# Side-chain swaps in a nanobody designed against a DUF3303 protein

The starting design is a nanobody (VHH) modelled against a DUF3303 domain-containing protein from the Terrabacteria group. It sits across a target helix and the neighbouring strand. All structures and binding outcomes here are computed, not measured.

Target sequence, possibly one domain of the protein: MLFHVTHIHSPETCPAHDPEQARATFGKILGSAEEIGVKLVGAWVDGPAHTAYFVVETDSAEKLFDLFYPALDIASAEISPVEDTLALFKRRFAEQKG

Starting design: QVQLQESGGGLEQPGGSLRLSCATSGVISSDAPMGWYRQAPGKQRELVATFLSSRRIKYADFVEGRFTISRDNAKNTVYLQMNGLRPEDTAVYYCHAFNWDSSAGKYRLYWGQGTQVTVSS

Predicted complex (target, then binder):
């Protein structure tokens, strides 16, 4: 199952101002995904908005929390199930092929 | 809606013990990640101990076997037994829960208001 993650921090807690914290939060997330068994589909940052975005694939809520708990030191997160629109479109097109 | 209420904080001597409690209200899964973070003055919030599920637990390295997290599902309560307290353990301790919010269609993080733990130096 795919999950879209929005991670929002304040300007005061922004890890862009602290390389050690950035490593301990985002660096740990990016480095831990494979070991935890979560596929990291993508990761992006909107620096001016103090927001990071992730798309991950996993089968459990426990793995979601295990992956993202380092960011909870500095921020809140919202995690929503999503579908890959391109893949959905390709499957529907293939099903219409008689 | 989930609400969390911490209790059990207080003043203790080095080497002493405290037991923190986190009572929950609202609907929460017995498998939901729940646990404890702490924040000392002028420092960032950091993980102390958490259930990742009903059977998996994670402790921060600085715990060094001194703290034990436990859960009583019948009482909807999570506990932190803190032994071997050190002055460095002085902080506000926050309970957290990671739970599905069916009305919003999202996982959400819930936090209590915190309980103060002070270990004399």
């Amino acid at each position: 199952m795919l999950f879209h993650v929005t991670h929002i921090h304040s300007p005061e807690t922004c890890p862009a101002h602290d390389p050690e914290q950035a490593r301990a939060t985002f660096g740990k997330i990016l480095g831990s995904a494979e070991e935890i068994g979560v596929k990291l589909v993508g990761a992006w940052v909107d620096g001016p908005a103090h927001t990071a975005y992730f798309v991950v694939e996993t089968d459990s809520a426990e793995k979601l929390f295990d992956l993202f708990y380092p960011a909870l030191d500095i921020a809140s997160a919202e995690i929503s199930p999503v579908e890959d629109t391109l893949a959905l479109f390709k499957r529907r097109f293939a099903e219409q092929k008689g | 809606q989930v609400q969390l209420q911490e209790s059990g904080g207080g003043l203790e001597q080095p080497g002493g013990s405290l037991r923190l409690s986190c009572a929950t209200s609202g609907v929460i899964s017995s498998d939901a990640p729940m646990g404890w973070y702490r924040q000392a003055p002028g420092k960032q919030r950091e993980l102390v101990a958490t259930f990742l599920s009903s059977r998996r637990i994670k402790y921060a390295d600085f715990v060094e076997g001194r703290f034990t997290i436990s859960r009583d599902n019948a009482k909807n309560t999570v506990y932190l037994q803190m032994n071997g307290l050190r002055p460095e353990d002085t902080a506000v301790y926050y309970c957290h829960a990671f739970n599905w919010d069916s009305s919003a269609g999202k996982y959400r993080l819930y936090w209590g208001q915190g309980t103060q733990v002070t270990v004399s130096s």

Numbering runs sequentially along each chain rather than by an antibody scheme. Binder Pro33, Thr50, Leu52, His96 and Phe98 gather around Phe65 on the target helix, while binder Arg56 and Lys58 form salt bridges with that helix's acidic residues. In CDR3, Tyr107 makes a backbone-to-backbone hydrogen bond with Ile79 on the target strand, and its neighbours Lys106 and Arg108 pair with target Glu78. Framework Tyr37 and Arg45 hydrogen-bond to the target backbone at Tyr69 and Leu72, respectively.

Each round applies swaps to the running best, initially the starting design, and is judged against it.

## CDR3 and the hydrophobic patch

Round 1. With F98W and Y107V in place, predicted binding falls sharply. The original Phe98 lies against target Ala61, Leu64, Phe65 and Ile79, and Tyr107 against target Phe3, Ala61 and Leu64. The variant cannot be placed reliably, so its contacts are unknown. Tryptophan may crowd this patch, or valine may leave it underfilled.

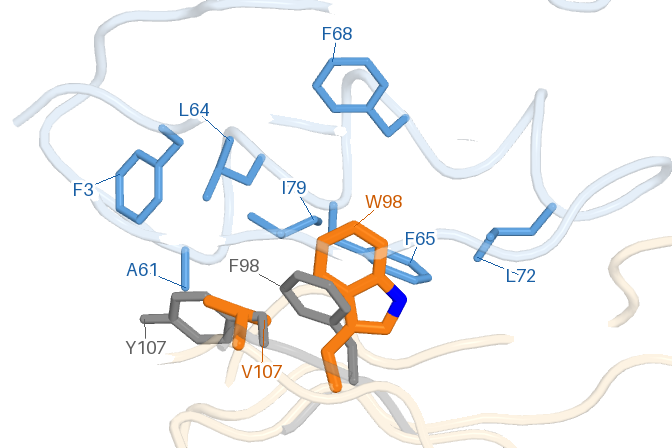
F98W and Y107V near target Phe3, Leu64, Phe65 and Ile79, with old side chains gray, new ones orange and target residues blue. Each close-up shows one of several predicted models, with close polar atoms joined by dashes; the discussion ignores those that don't recur across predictions.

Round 2. When Y107R and R108N are applied, contact with the target should weaken greatly. No dependable binding geometry emerges. Arginine at 107 puts a charge where a ring met nonpolar residues, and asparagine cannot reproduce the salt bridge from Arg108 to target Glu78. Either change could be costly.

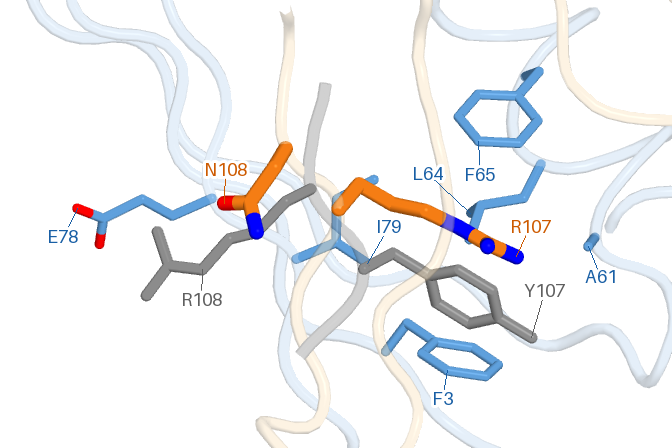
Y107R and R108N near target Phe3, Leu64, Glu78 and Ile79.

Round 3. The short version for P33M and W100Y: likely much worse binding. Pro33 in CDR1 rests on target Phe65, and Trp100 in CDR3 on target Pro81. The variant's placement is uncertain, but a looser CDR1 or a smaller ring over the target proline could be responsible.

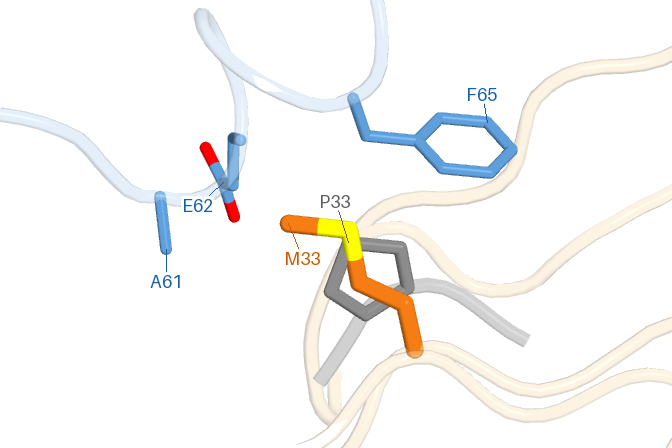
P33M near target Ala61, Glu62 and Phe65.

Round 4. With F98M and Y107N in place, modelled binding drops steeply, again without a trustworthy complex. Methionine is hydrophobic but flexible, and asparagine is short and polar. Removing both rings plausibly leaves the patch around target Leu64 and Ile79 poorly covered.

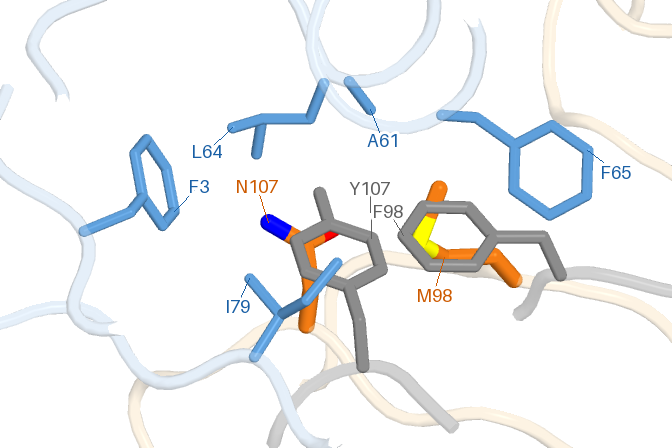
F98M and Y107N near target Phe3, Leu64, Phe65 and Ile79.

## CDR2 and the edges of CDR3

Round 5. When L52M and K106Q are applied, contact with the target should persist about unchanged. Met52 keeps the leucine's contacts with target Phe65 and Asp66 and also reaches target Glu62. Gln106 trades the salt bridge to target Glu78 for a hydrogen bond to target Ser80. Elsewhere, Thr50 leaves target Phe65 and Lys58 loses its bridge to target Asp66. Gains and losses may cancel, and neither swap is kept.

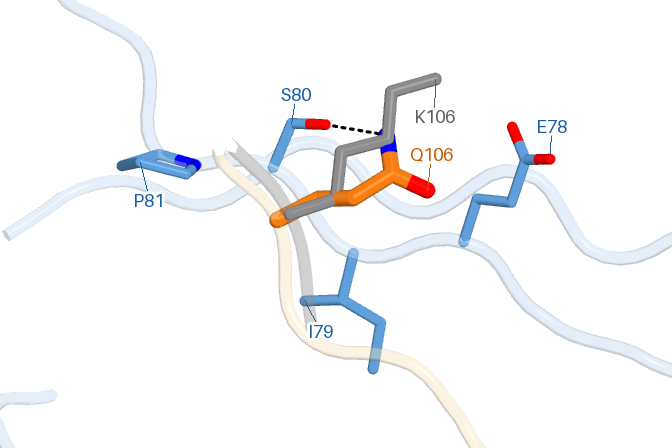
K106Q near target Glu78, Ile79, Ser80 and Pro81.

Round 6. The short version for S53K and R108S: likely little change. Position 53 gives up packing on target Glu62 for a backbone hydrogen bond to target Asp66, while Ser108 makes no lasting contact. The salt bridge from 108 to target Glu78 disappears, as do two from CDR2, although Pro33 and Leu52 gain packing. These bridges therefore seem replaceable. The starting design remains the running best.

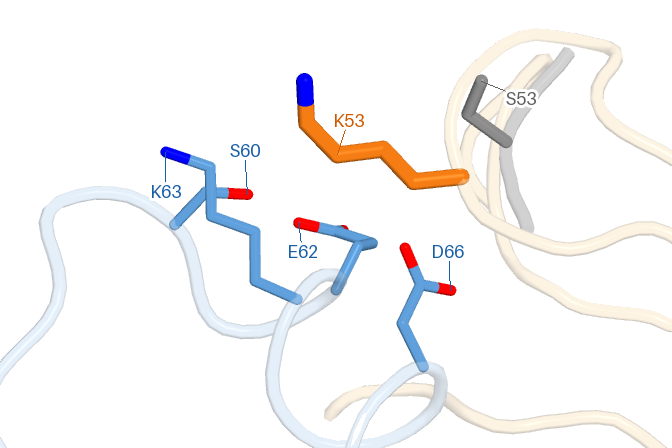
S53K near target Glu62, Lys63 and Asp66.

Round 7. With S53I and W100D in place, predicted binding falls a long way, and the complex is too uncertain to read. Isoleucine puts a branched, nonpolar group where serine met target Glu62. Aspartate removes the broad ring that covered target Pro81. This round shares the loss of Trp100 with round 3, which suggests, without isolating, a role for that ring.

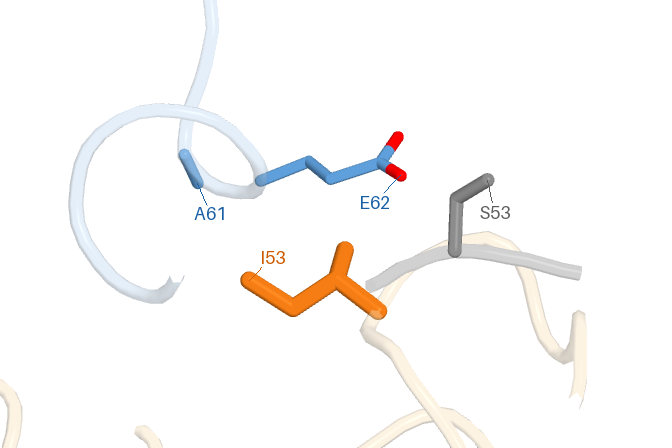
S53I near target Ala61 and Glu62.

Round 8. When L52F and L109P are applied, contact with the target should strengthen. The nanobody shifts. Position 52 moves from target Phe65 and Asp66 to target Tyr69, and position 109 from target Leu72 to target Ala75. Pro33 also reaches target Tyr69, and Tyr37 gains a hydrogen bond to target Asp73, although Gln44 and Arg45 lose theirs and Asp31 approaches the like-charged target Glu62. Aromatic packing and a stiffer CDR3 may favor this arrangement. Both swaps enter the running best.

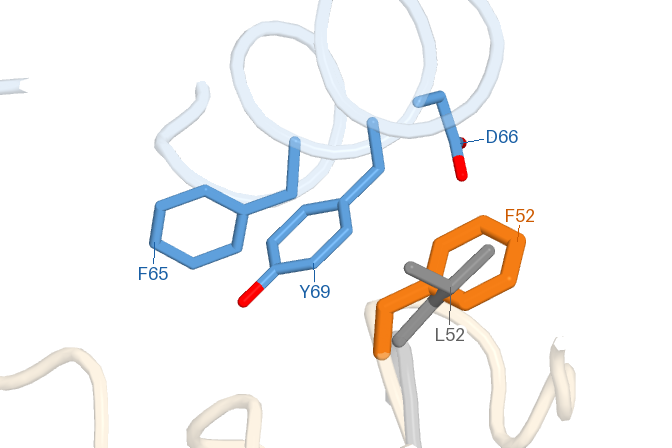
L52F near target Phe65, Asp66 and Tyr69, with the old binder laid onto the new pose.

## Around target Phe65 and Ile79

Round 9. The short version for P33L and F98L: likely worse binding. In the running best, Phe98 lies against target Phe65, Ile74, Ala77 and Ile79. Leucine loses the first and only grazes the others, while Leu33 keeps target Phe65 but loses target Tyr69. New contacts elsewhere apparently fail to offset this thinner packing.

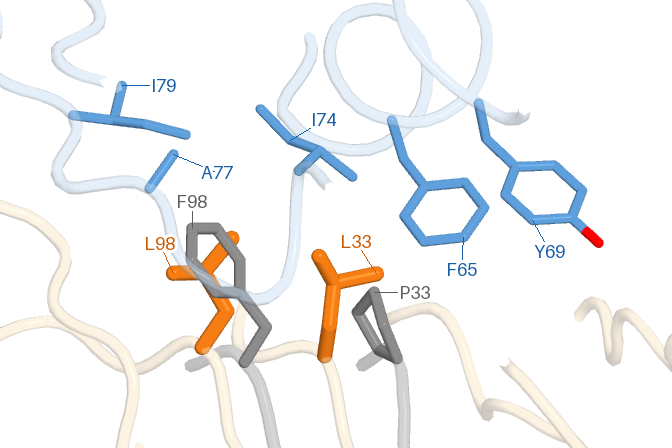
F98L and P33L near target Phe65, Tyr69, Ile74, Ala77 and Ile79.

Round 10. With S54D and F98Y in place, computed binding falls. Tyr98 keeps much of the phenylalanine's packing and adds hydrogen bonds to the target backbone at Ile74 and Ala77. Asp54 loses the serine's faint contact with target Glu62 and Asp66, and Tyr37 loses its bond to target Asp73. The contacts give no clear explanation, though burying a hydroxyl can cost more than its bonds return.

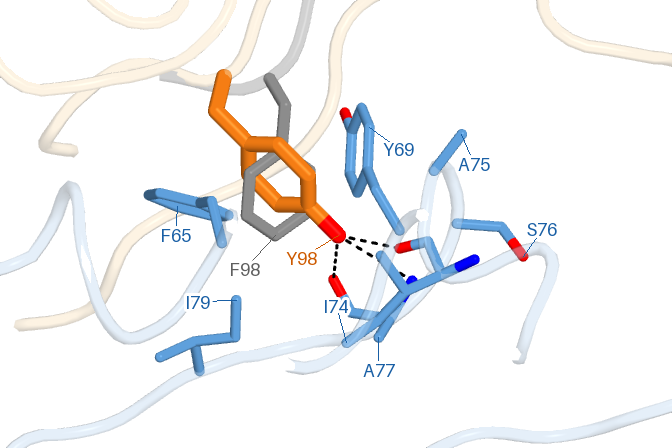
F98Y near target Phe65, Ile74, Ala77 and Ile79.

Round 11. When F98A and R108Q are applied, contact with the target should weaken severely. The variant has no reliable placement. Arg108 only brushes target Ala77 and Glu78 in the running best, and serine was tolerated there in round 6. Cutting the well-packed Phe98 back to a methyl group is thus the likelier cause.

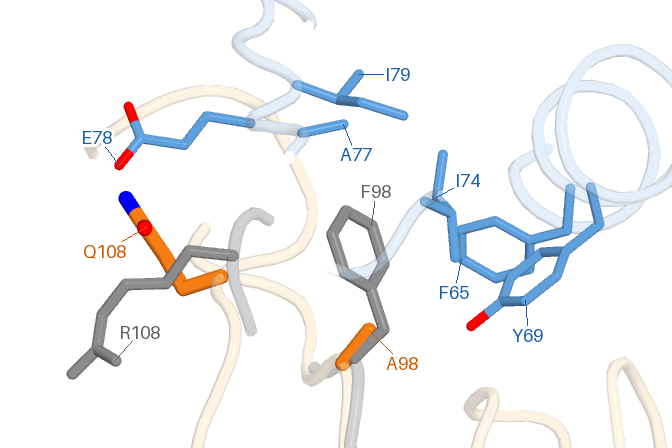
F98A and R108Q near target Phe65, Ile74, Glu78 and Ile79, with the variant laid onto the earlier design's pose.

## The target strand and adjoining loop

Round 12. The short version for G105R and Y107H: likely worse binding. Arg105, like the glycine, only skims target Ser80 and Pro81. His107 preserves the backbone hydrogen bond to target Ile79 but loses the tyrosine's packing on target Ala61, Phe65 and Ile79. The smaller, more polar ring appears to fill this space less well.

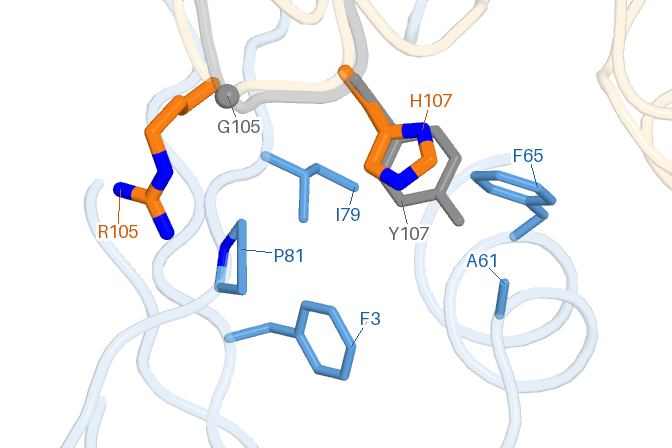
Y107H and G105R near target Ala61, Phe65, Ile79 and Pro81.

Round 13. With M34L and G105H in place, predicted binding rises. Neither methionine nor leucine at 34 in CDR1 holds a contact with the target, and His105 stays as marginal to target Ser80 and Pro81 as glycine was. Phe52 gains packing on target Pro70, but the swapped residues' own contacts do not explain the result. Both swaps are carried forward.

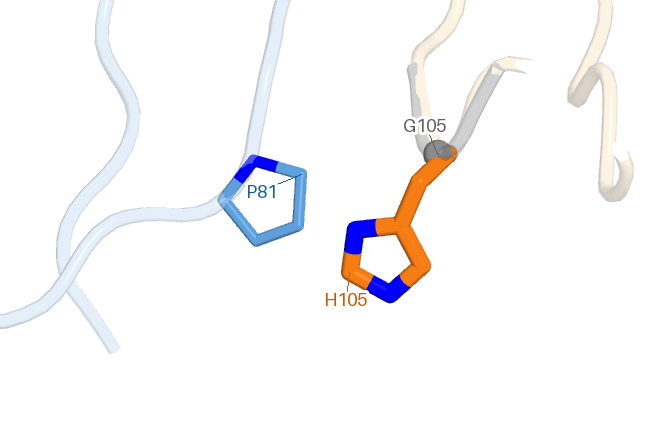
G105H near target Pro81.

Round 14. When S54R and P109K are applied, contact with the target should weaken markedly. Ser54 hydrogen-bonds to target Glu62 in the running best, whereas arginine hardly reaches it despite the complementary charge. Lys109 replaces packing on target Ala75 with hydrogen bonds to the target backbone at Leu72 and Ala75. Tyr37 and Phe52 also lose contacts in this region, so a long, charged side chain may disturb the fit against the target loop.

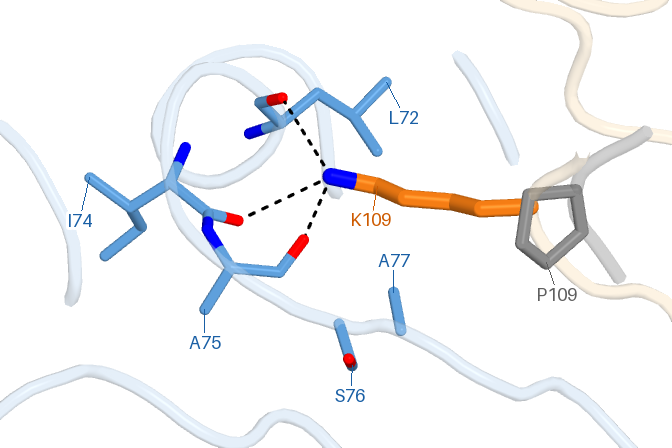
P109K near target Leu72, Ile74 and Ala75.

Round 15. The short version for S54E and H96P: likely better binding. The nanobody shifts again. Where His96 touched target Ala75, Pro96 nestles against target Tyr69 and Leu72 and accepts a backbone hydrogen bond from that tyrosine. Glu54 gives up the serine's bonds to target Glu62, which Ser29 now engages, and the like-charge pairing of Asp31 with that glutamate is relieved. The new packing plausibly outweighs the lost bonds, though the swaps are not separated. Both join the running best.

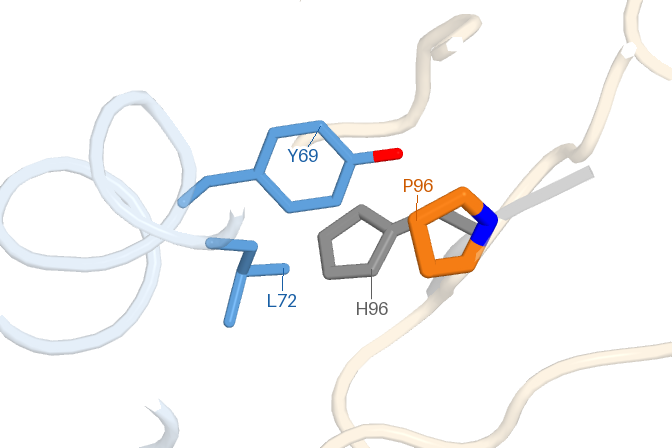
H96P near target Tyr69 and Leu72, with the old binder laid onto the new pose.

Round 16. With P96L and Y107K in place, modelled binding falls sharply. The binder moves, and Leu96 meets target Ile74 and Ala75 instead of Tyr69 and Leu72. Lys107 keeps the backbone bond to target Ile79 but none of the ring's packing, and Ser29 and Asp31 disengage from target Glu62. As in round 12, the backbone bond seems insufficient without side-chain support.

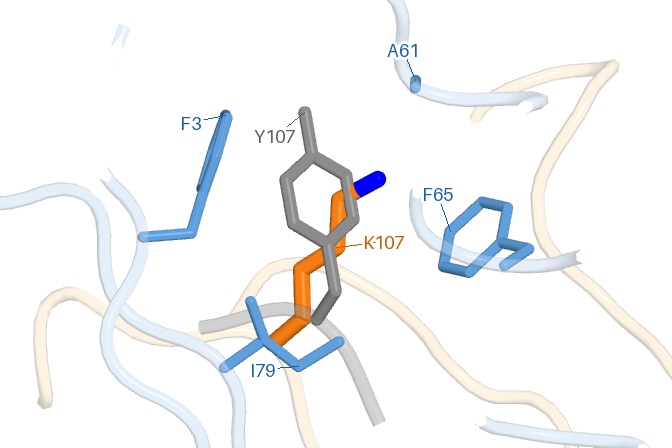
Y107K near target Phe3, Ala61, Phe65 and Ile79.

## The complex as a whole

The best design comes from round 15 and carries M34L, L52F, S54E, H96P, G105H and L109P. It is predicted to bind far better than the start, with a confidently modelled interface.

Final design: QVQLQESGGGLEQPGGSLRLSCATSGVISSDAPLGWYRQAPGKQRELVATFFSERRIKYADFVEGRFTISRDNAKNTVYLQMNGLRPEDTAVYYCPAFNWDSSAHKYRPYWGQGTQVTVSS

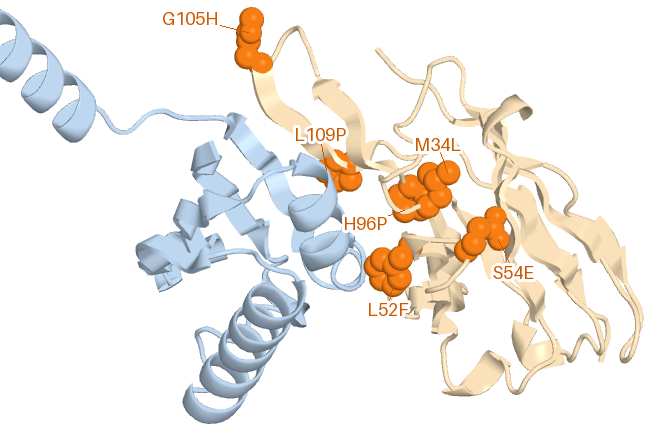
The final complex, with the target pale blue, the binder pale orange and side chains that differ from the start as orange spheres.

The predictions favor aromatic cover of the hydrophobic surface between the target's helix and strand. Binder Phe98 is central, touching target Phe65, Phe68, Tyr69, Leu72, Ala77 and Ile79. Tyr107 adds packing to its backbone bond with target Ile79, and Trp100 covers target Pro81. Every variant replacing one of these rings fares worse, although each also carries a second swap.

Around target Tyr69 and Leu72, the models favor compact prolines at binder positions 33, 96 and 109, with framework Tyr37 hydrogen-bonding to the target backbone. Phenylalanine suits position 52, where it ends up against target Asp66. The salt bridges from Arg56 to target Asp66 and from Lys106 to target Glu78 appear secondary, and position 54 needs no direct contact. The predictions argue against shrinking, enlarging or adding polarity to Phe98, placing small or charged residues at 100 or 107, and trading close nonpolar packing for extra hydrogen bonds.